How does a binder cover a surface where oily rings lie beside polar and charged groups? This site on a Caenorhabditis F-box domain-containing protein mixes all three across its strands and loops. Burying the rings is favorable, but polar groups stripped of water need new partners.

The target sequence: MSDSNSFPFLKLPFLIIQNVVHHMSCTEITELSLCSRRSKRIVQSVRCPEPAYIKIYLHRKNMSIYIMNKDRAQCSFWTVAMRRENDPFKYRVYTIGGVDVRIAKIHECGFQIEAVENPEKPMKLVVDHLKDVFKLPLEVVLMPDKIKDFLRFIPIFPVCKTLLLNGAEAITKEELQYIKDNVVVEYLFDCSIPIN

The starting binder, a nanobody: ELQLVESGGGLVQAGGSLTVSCAASGFTFSDYFMHWSRQAPGKERELVATIMVPGFTFYADTVKGRFTISRDNAKNTLYLQMNSLKPEDTAMYYCARGDDGSFYPAYWGQGTQVTVSG

Predicted complex (target, then binder):
């Protein structure tokens, strides 16, 4: 639970804490939100002005999450990597939704989730956490080409503002129907993938 | 068969500009994070710039505002445009490919030498 930005300041009066949180970067707010249930509730109580939406990118080689501002520039990013020998990053264990997730800070604006078997599981936990903290709409890009059992990622975004479904290899009518039955797309569903 | 072949290095005056490029083969170029790193004599290798699959870019503080990473997925080519070059930019510049999903550069080319005089 100890890390470099942990929290003597949580003993300060609440109004002072709110003022400090209001001036924190998106990455700093994220780090604070992961430290405890109390720190998560505190950051949830303060409106962060810069973030505007969360972008989720689902591709065979790249499972990533971006917190984006109004100008479509990233405020922070998350990558998902399968565990491997000689990984140079320093992972710490965070409890999210009652489950332990290994997360490394890999860049001043970036995090990496370590997955052992199923990247969709820790990714869902992190997306749910970020939604709770920032209360932002989701924009999703799903490129199912060569993602084994790609429908396992659908529970990450049961409601989203936009969904772009794109790729060279066709999906089945049954797979498309599953997506339509299990995802509420509030604004734009752009399906430019071949349907078989 | 994975190959990363850098080119375009050379001698340039301080304040000048240079573009280095990296031809990639043996893998699906568009699927991977790509990086430029550099190594000055007697120093450790330093990550200079990264371009992610959606096209987002990140830079070391020492080059931010002066260098631009880009990729042409149709030509399987990675670029680094270097402007306002300084003598401390003198290094061997390496193209690198990320590993599946990881930000860490895992596979490397042979490098191209950039020398900034003056």
């Amino acid at each position: 639970m100890s890390d470099s930005n942990s929290f003597p300041f949580l003993k300060l009066p609440f109004l002072i804490i709110q003022n400090v949180v209001h001036h924190m970067s998106c990455t700093e707010i994220t780090e604070l939100s992961l430290c405890s249930r109390r720190s998560k509730r505190i950051v949830q109580s303060v409106r962060c002005p810069e973030p505007a939406y969360i972008k989720i990118y689902l591709h065979r080689k790249n499972m990533s999450i971006y917190i984006m501002n109004k100008d479509r520039a990233q405020c922070s990013f998350w990558t998902v990597a399968m565990r491997r020998e000689n990984d140079p990053f320093k992972y710490r264990v965070y409890t999210i939704g009652g489950v332990d997730v290994r997360i490394a800070k890999i860049h001043e604006c970036g995090f990496q989730i370590e997955a052992v078997e199923n990247p969709e599981k820790p990714m869902k936990l992190v997306v749910d956490h970020l939604k709770d903290v920032f209360k932002l709409p989701l924009e999703v890009v799903l490129m199912p080409d060569k993602i084994k059992d790609f429908l396992r990622f659908i529970p990450i975004f049961p409601v989203c503002k936009t969904l772009l479904l794109n790729g060279a290899e066709a999906i089945t009518k049954e797979e498309l129907q599953y997506i339509k039955d299990n995802v509420v797309v509030e604004y734009l569903f752009d399906c430019s993938i071949p349907i078989n | 068969e994975l190959q990363l072949v850098e080119s375009g290095g050379g001698l340039v005056q301080a304040g000048g500009s240079l573009t280095v490029s990296c031809a990639a083969s043996g893998f699906t170029f568009s699927d991977y994070f790509m990086h430029w790193s550099r190594q000055a004599p007697g120093k450790e290798r330093e990550l200079v710039a990264t371009i992610m699959v959606p096209g987002f870019t990140f830079y070391a503080d020492t080059v931010k505002g002066r260098f631009t990473i880009s990729r042409d997925n149709a030509k399987n080519t990675l670029y680094l445009q270097m402007n306002s070059l300084k003598p401390e930019d003198t290094a061997m510049y390496y193209c690198a490919r990320g590993d599946d999903g990881s930000f860490y550069p895992a596979y490397w080319g042979q490098g191209t030498q950039v020398t900034v005089s003056g």

All structures and outcomes here are computed, and none has been checked by experiment. Numbering is sequential along each chain, with no antibody scheme. Edits are always in the binder, whose binding loops are CDR1, CDR2 and CDR3, and target residues are marked as such. Each design is compared with the baseline, the best design so far.

Do Phe56→Gly and Gly101→Glu help or harm binding? Phe56 in CDR2 rests against target Tyr66, Met68 and Gln74, while Gly101 in CDR3 shares a backbone hydrogen bond with target Lys61.

Prediction: They harm it greatly, and the binder cannot be placed reliably. Either the missing ring or the added charge could be responsible.

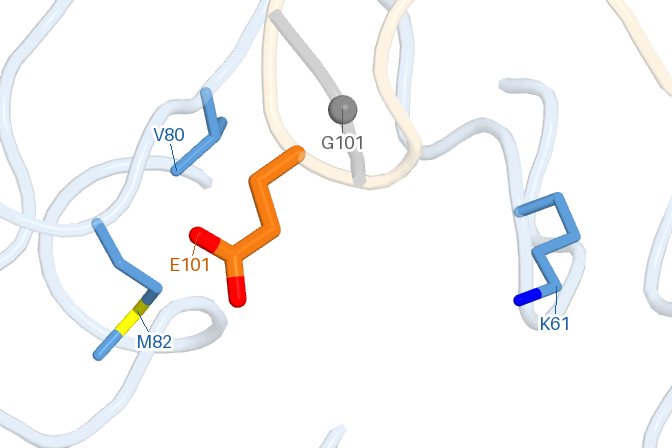
Gly101→Glu near target Lys61, Val80 and Met82, with the old residue gray, the new one orange and the target blue. Only one of the repeated predictions is pictured each time, with dashes for its possible hydrogen bonds; only those that persist from model to model count as bonds in the text.

Would the binder bind better or worse after Val53→Gln and Asp99→Trp? Val53 in CDR2 touches target Tyr57 and Asn62, and Asp99 in CDR3 forms a salt bridge with target Arg84.

Prediction: Neither; it should be similar, so the baseline stays. Gln53 hydrogen-bonds to target Asn62 and Ser64, and Trp99 lies along the target's Arg84 loop. These gains may offset the loss of the salt bridge and some CDR1 packing.

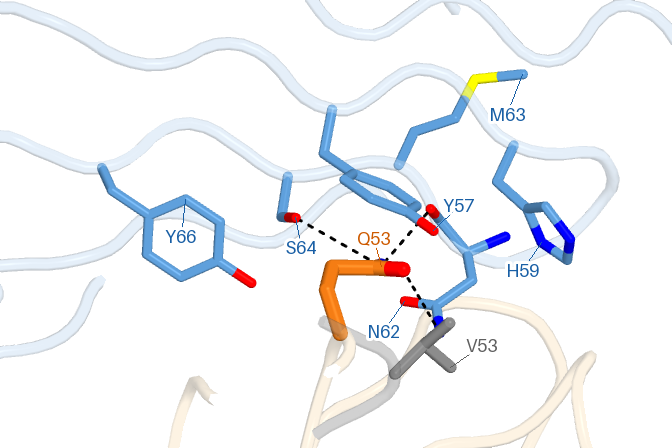
Val53→Gln near target Tyr57, Asn62 and Ser64.

Is binding increased, decreased or unchanged by Pro54→Tyr and Ser102→Tyr? Pro54 in CDR2 meets target Tyr57 and Tyr66, and Ser102 in CDR3 hydrogen-bonds to target Gln112.

Prediction: Sharply decreased. Tyr54 reaches target Lys55 and Val141 but leaves target Tyr66, while Tyr102 bonds to target Asp87 instead. Large rings may fit poorly where compact residues sat.

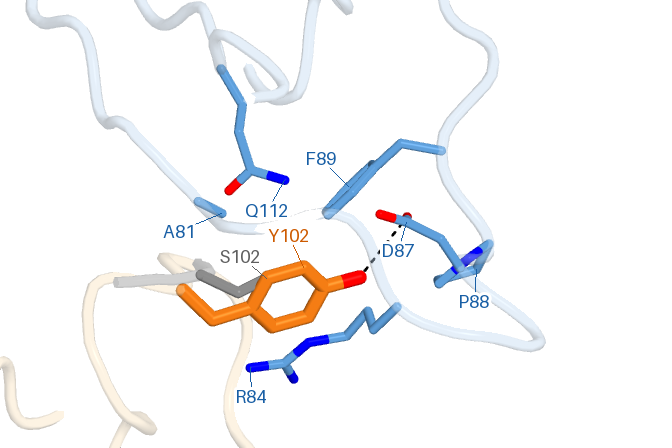
Ser102→Tyr near target Arg84, Asp87 and Gln112.

Are Gly101→Phe and Tyr104→Met expected to increase affinity? Gly101 bonds to the backbone of target Lys61, and Tyr104 in CDR3 covers target Pro88 and Phe89.

Prediction: No; a decrease is expected. Phe101 keeps the backbone bond and adds contacts with target Arg60, Met63 and Met82. However, Met104 misses target Phe89 and Ser102 loses its hydrogen bond, which may outweigh the additions.

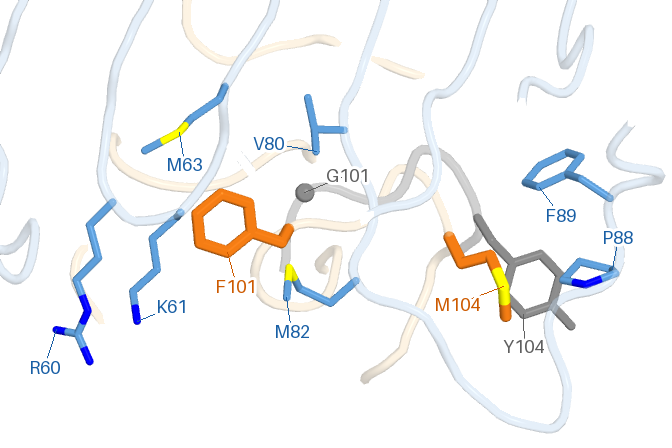
Gly101→Phe and Tyr104→Met near target Lys61, Met82, Pro88 and Phe89.

Are Phe56→Leu and Tyr104→Leu likely to harm binding? Phe56 contacts target Tyr66, Met68 and Gln74, and Tyr104 contacts target Pro88 and Phe89.

Prediction: Yes, likely harmful. Leu104 keeps both partners, but Leu56 falls short of target Met68. Thinner packing is a plausible cause, though neither edit is tested alone.

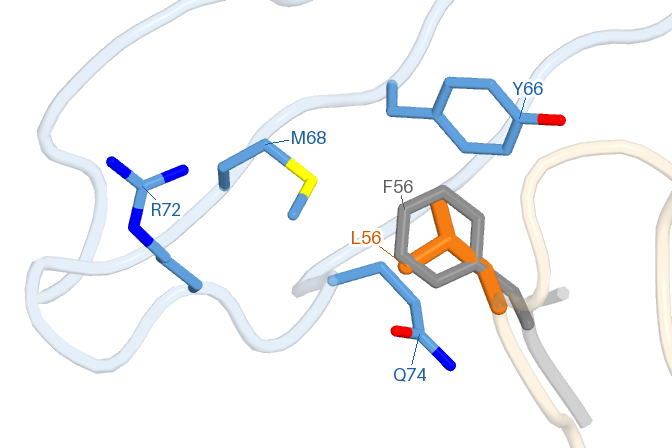
Phe56→Leu near target Tyr66, Met68 and Gln74.

What do Met52→Phe and Tyr104→Asp do to binding? Met52 in CDR2 lies against target Tyr66 and Phe77, and Tyr104 against target Pro88 and Phe89.

Prediction: They weaken it severely, leaving no dependable model of the complex. A rigid ring may not fit where methionine bends, and aspartate would bring charge to a nonpolar patch.

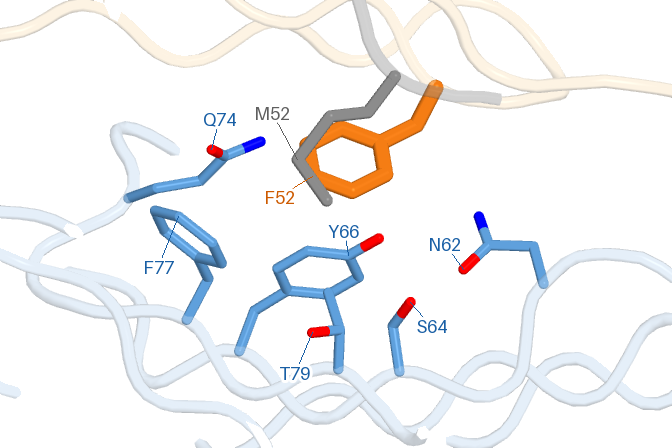
Met52→Phe near target Tyr66 and Phe77.

Do Phe56→Gln and Phe103→Ile help or harm binding? Phe56 covers the patch around target Tyr66. Phe103 in CDR3 nestles among target Phe77, Phe89 and Ile106, its backbone bonding to target Gln112.

Prediction: They harm it badly, and the binder's position becomes uncertain. Removing aromatic rings from both loops probably costs too much hydrophobic contact.

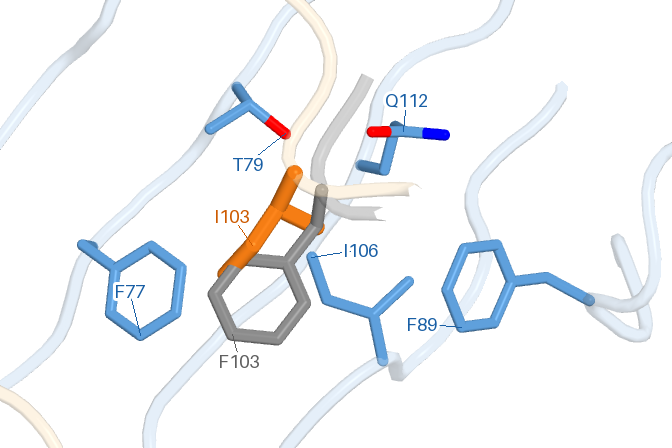
Phe103→Ile near target Phe77, Phe89 and Ile106.

Would binding be better or worse after Val53→Thr and Tyr104→Ser? Val53 sits against target Tyr57 and Asn62, and Tyr104 against target Pro88 and Phe89.

Prediction: Better, and both edits enter the baseline. Each new residue keeps the same partners, so the contacts do not explain the gain. Threonine is shaped like valine but carries a hydroxyl, which may suit its polar neighbors.

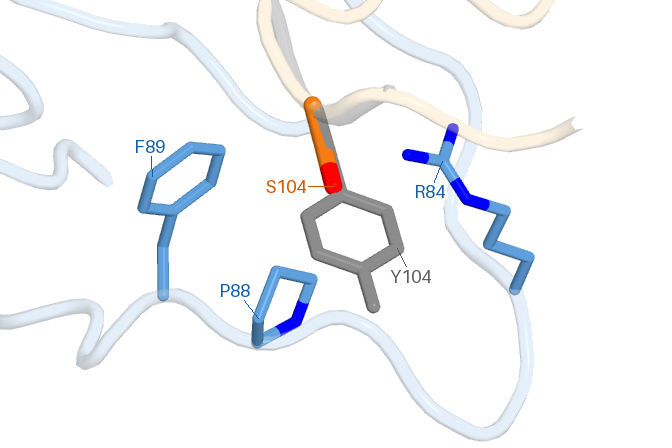
Tyr104→Ser near target Arg84, Pro88 and Phe89.

Is binding increased, decreased or unchanged by Tyr32→Arg and Thr53→Val? Tyr32 in CDR1 leans on target Lys61, and Thr53 on target Tyr57 and Asn62.

Prediction: Decreased. Arg32 puts positive charge near target Lys61, Val53 keeps the same neighbors, and Asp99 loses its salt bridge. Repulsion, the lost bridge and the missing hydroxyl could each contribute.

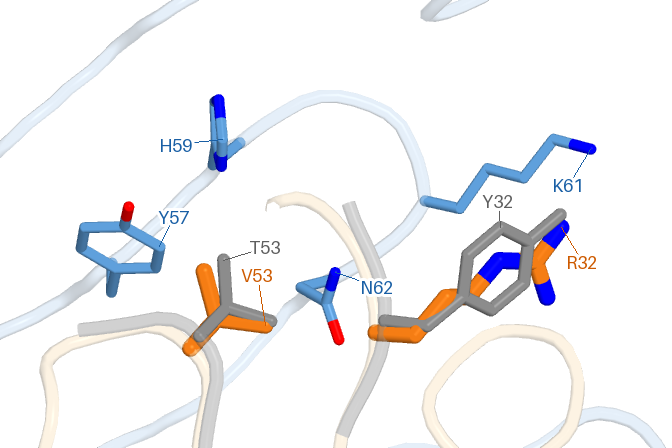
Thr53→Val and Tyr32→Arg near target Tyr57, Lys61 and Asn62.

Are Phe56→Leu and Phe103→Ile expected to raise affinity? Phe56 lies by target Tyr66 and Met68, and Phe103 by target Phe77, Phe89 and Ile106.

Prediction: No; a large drop is expected, with no trustworthy bound arrangement. Both replacements are hydrophobic, which suggests that size and shape matter as well as oiliness.

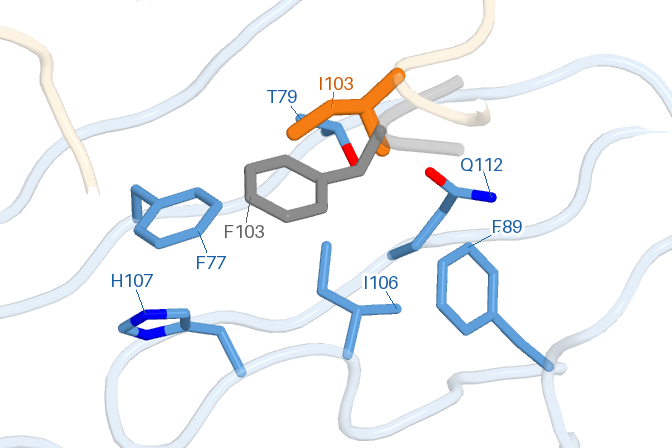
Phe103→Ile, overlaid on the baseline's pose, near target Phe77, Phe89 and Ile106.

Are Met52→Phe and Phe58→Tyr likely to be harmful? Met52 touches target Tyr66 and Phe77, while Phe58, also in CDR2, touches target Gln74, Phe77 and His107.

Prediction: Yes, likely very harmful, and no convincing complex emerges. Both edits add bulk beside target Phe77, so crowding is a reasonable guess.

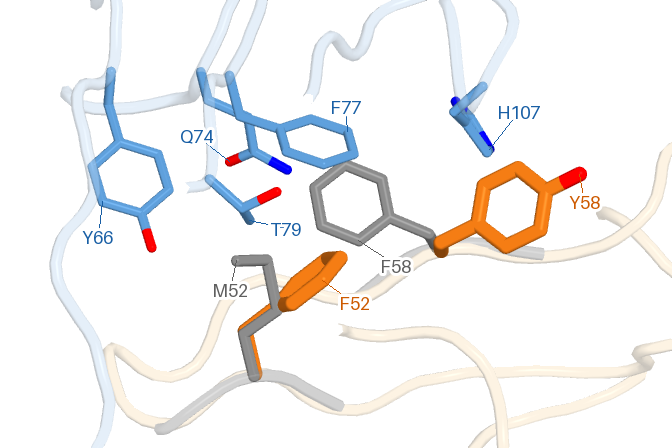
Phe58→Tyr and Met52→Phe, overlaid on the baseline's pose, near target Tyr66, Phe77 and His107.

What do Pro54→Val and Ser102→Gly do to binding? Pro54 fits against target Tyr57 and Tyr66, and Ser102 bonds to target Gln112.

Prediction: They weaken it greatly, and the new contacts cannot be assigned. Both edits free the backbone and glycine removes a hydroxyl, so the loops may hold their binding shapes less well.

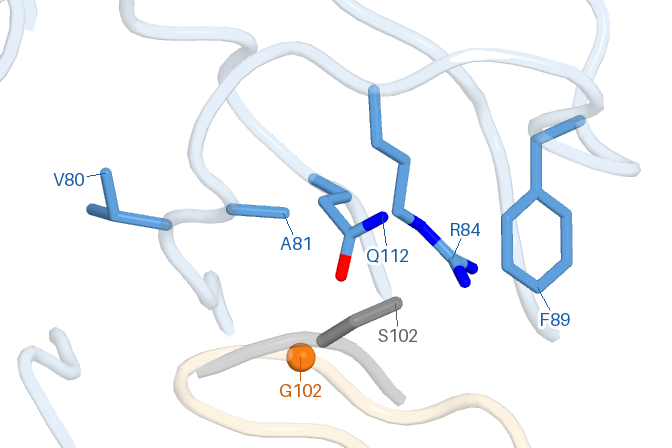
Ser102→Gly near target Ala81, Phe89 and Gln112.

Do Thr57→Asn and Asp99→Gln help or harm binding? Thr57 in CDR2 only grazes target Gln74, while Asp99 pairs with target Arg84.

Prediction: They harm it. Asn57 remains peripheral, and neutral Gln99 merely brushes target Arg84. The likely cost is a salt bridge lost without the added packing that tryptophan offered here.

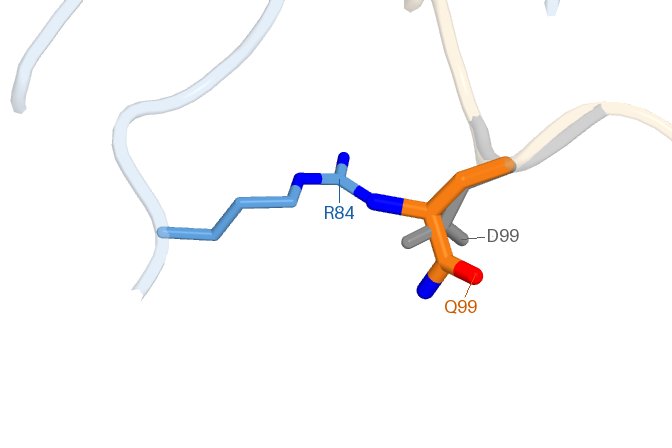
Asp99→Gln near target Arg84.

Would the binder do better or worse with Phe58→Ala and Ser104→Tyr? Phe58 meets target Gln74, Phe77 and His107, and Ser104 meets target Pro88 and Phe89.

Prediction: Better, and this becomes the baseline. Ala58 still touches target Phe77 and His107, Tyr104 keeps serine's partners, and the backbone of binder Tyr59 gains a hydrogen bond to target His107. A smaller residue at 58 may let the backbone approach, though the restored tyrosine could also contribute.

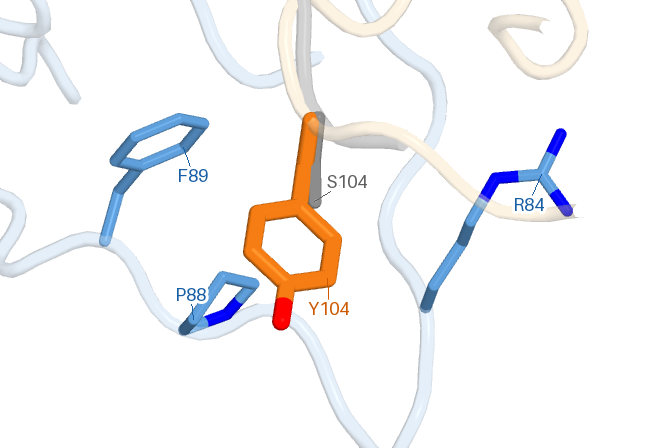
Ser104→Tyr near target Arg84, Pro88 and Phe89.

Is binding increased, decreased or unchanged by Phe56→Leu and Phe103→Tyr? Phe56 now contacts target Lys55, Tyr66, Met68 and Gln74, and Phe103 contacts target Phe77, Phe89, Ile106 and His107.

Prediction: Essentially unchanged, so the baseline stays. Leu56 gives up only target Lys55, and Tyr103 only target His107. Leu56 fares far worse alongside Ile103, which points to the value of a ring at 103, although the baselines differ.

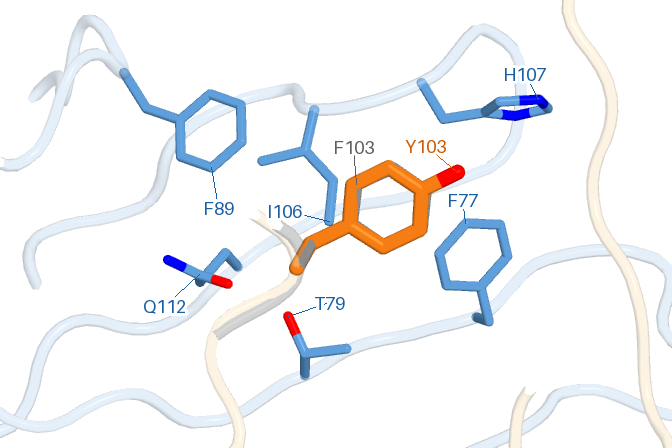
Phe103→Tyr near target Phe77, Phe89 and Ile106.

The best design overall carries Val53→Thr and Phe58→Ala, with Tyr104 restored: ELQLVESGGGLVQAGGSLTVSCAASGFTFSDYFMHWSRQAPGKERELVATIMTPGFTAYADTVKGRFTISRDNAKNTLYLQMNSLKPEDTAMYYCARGDDGSFYPAYWGQGTQVTVSG

Its predicted binding is far better than that of the starting nanobody, and its interface is modelled with moderate confidence.

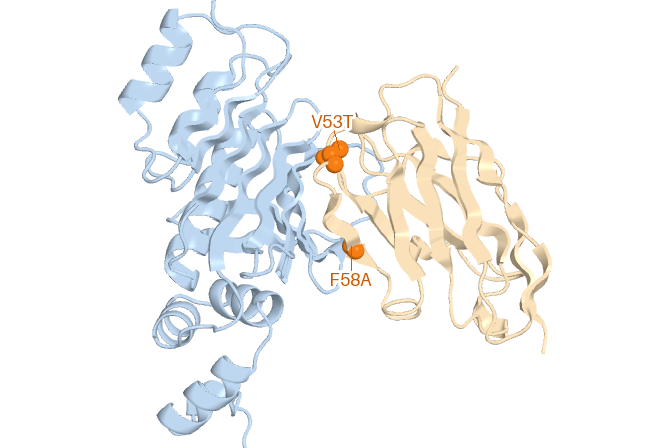
The final complex, with the target pale blue, the binder pale orange and the changed side chains, Thr53 and Ala58, as orange spheres.

What does this target want? The predictions favor a close hydrophobic fit over its aromatic residues. In CDR2, that means flexible Met52 against target Tyr66 and Phe77, compact Pro54 against target Tyr57, and phenylalanine at 56, where leucine is tolerated in only one combination. They also favor small, polar Thr53, which hydrogen-bonds to target Asn62 in the final model, and small Ala58 beside target His107.

In CDR3, they favor an aromatic ring at 103 among target Phe77, Phe89 and Ile106, with Gly101 and Ser102 supplying hydrogen bonds. Position 104 is less settled, since tyrosine and serine each appear in an improved design. Binder Asp31, Asp99 and Asp100 complement target Arg60, Arg84 and Lys61 respectively, though only Asp99 is probed.

Because the edits come in pairs, blame on any one is tentative. Still, the predictions argue against phenylalanine at 52, replacing Pro54 or Ser102, glycine or glutamine at 56, large residues at 101, isoleucine at 103 and aspartate at 104. They also discourage placing positive charge beside target Lys61, or giving up the salt bridge to target Arg84 with nothing in return.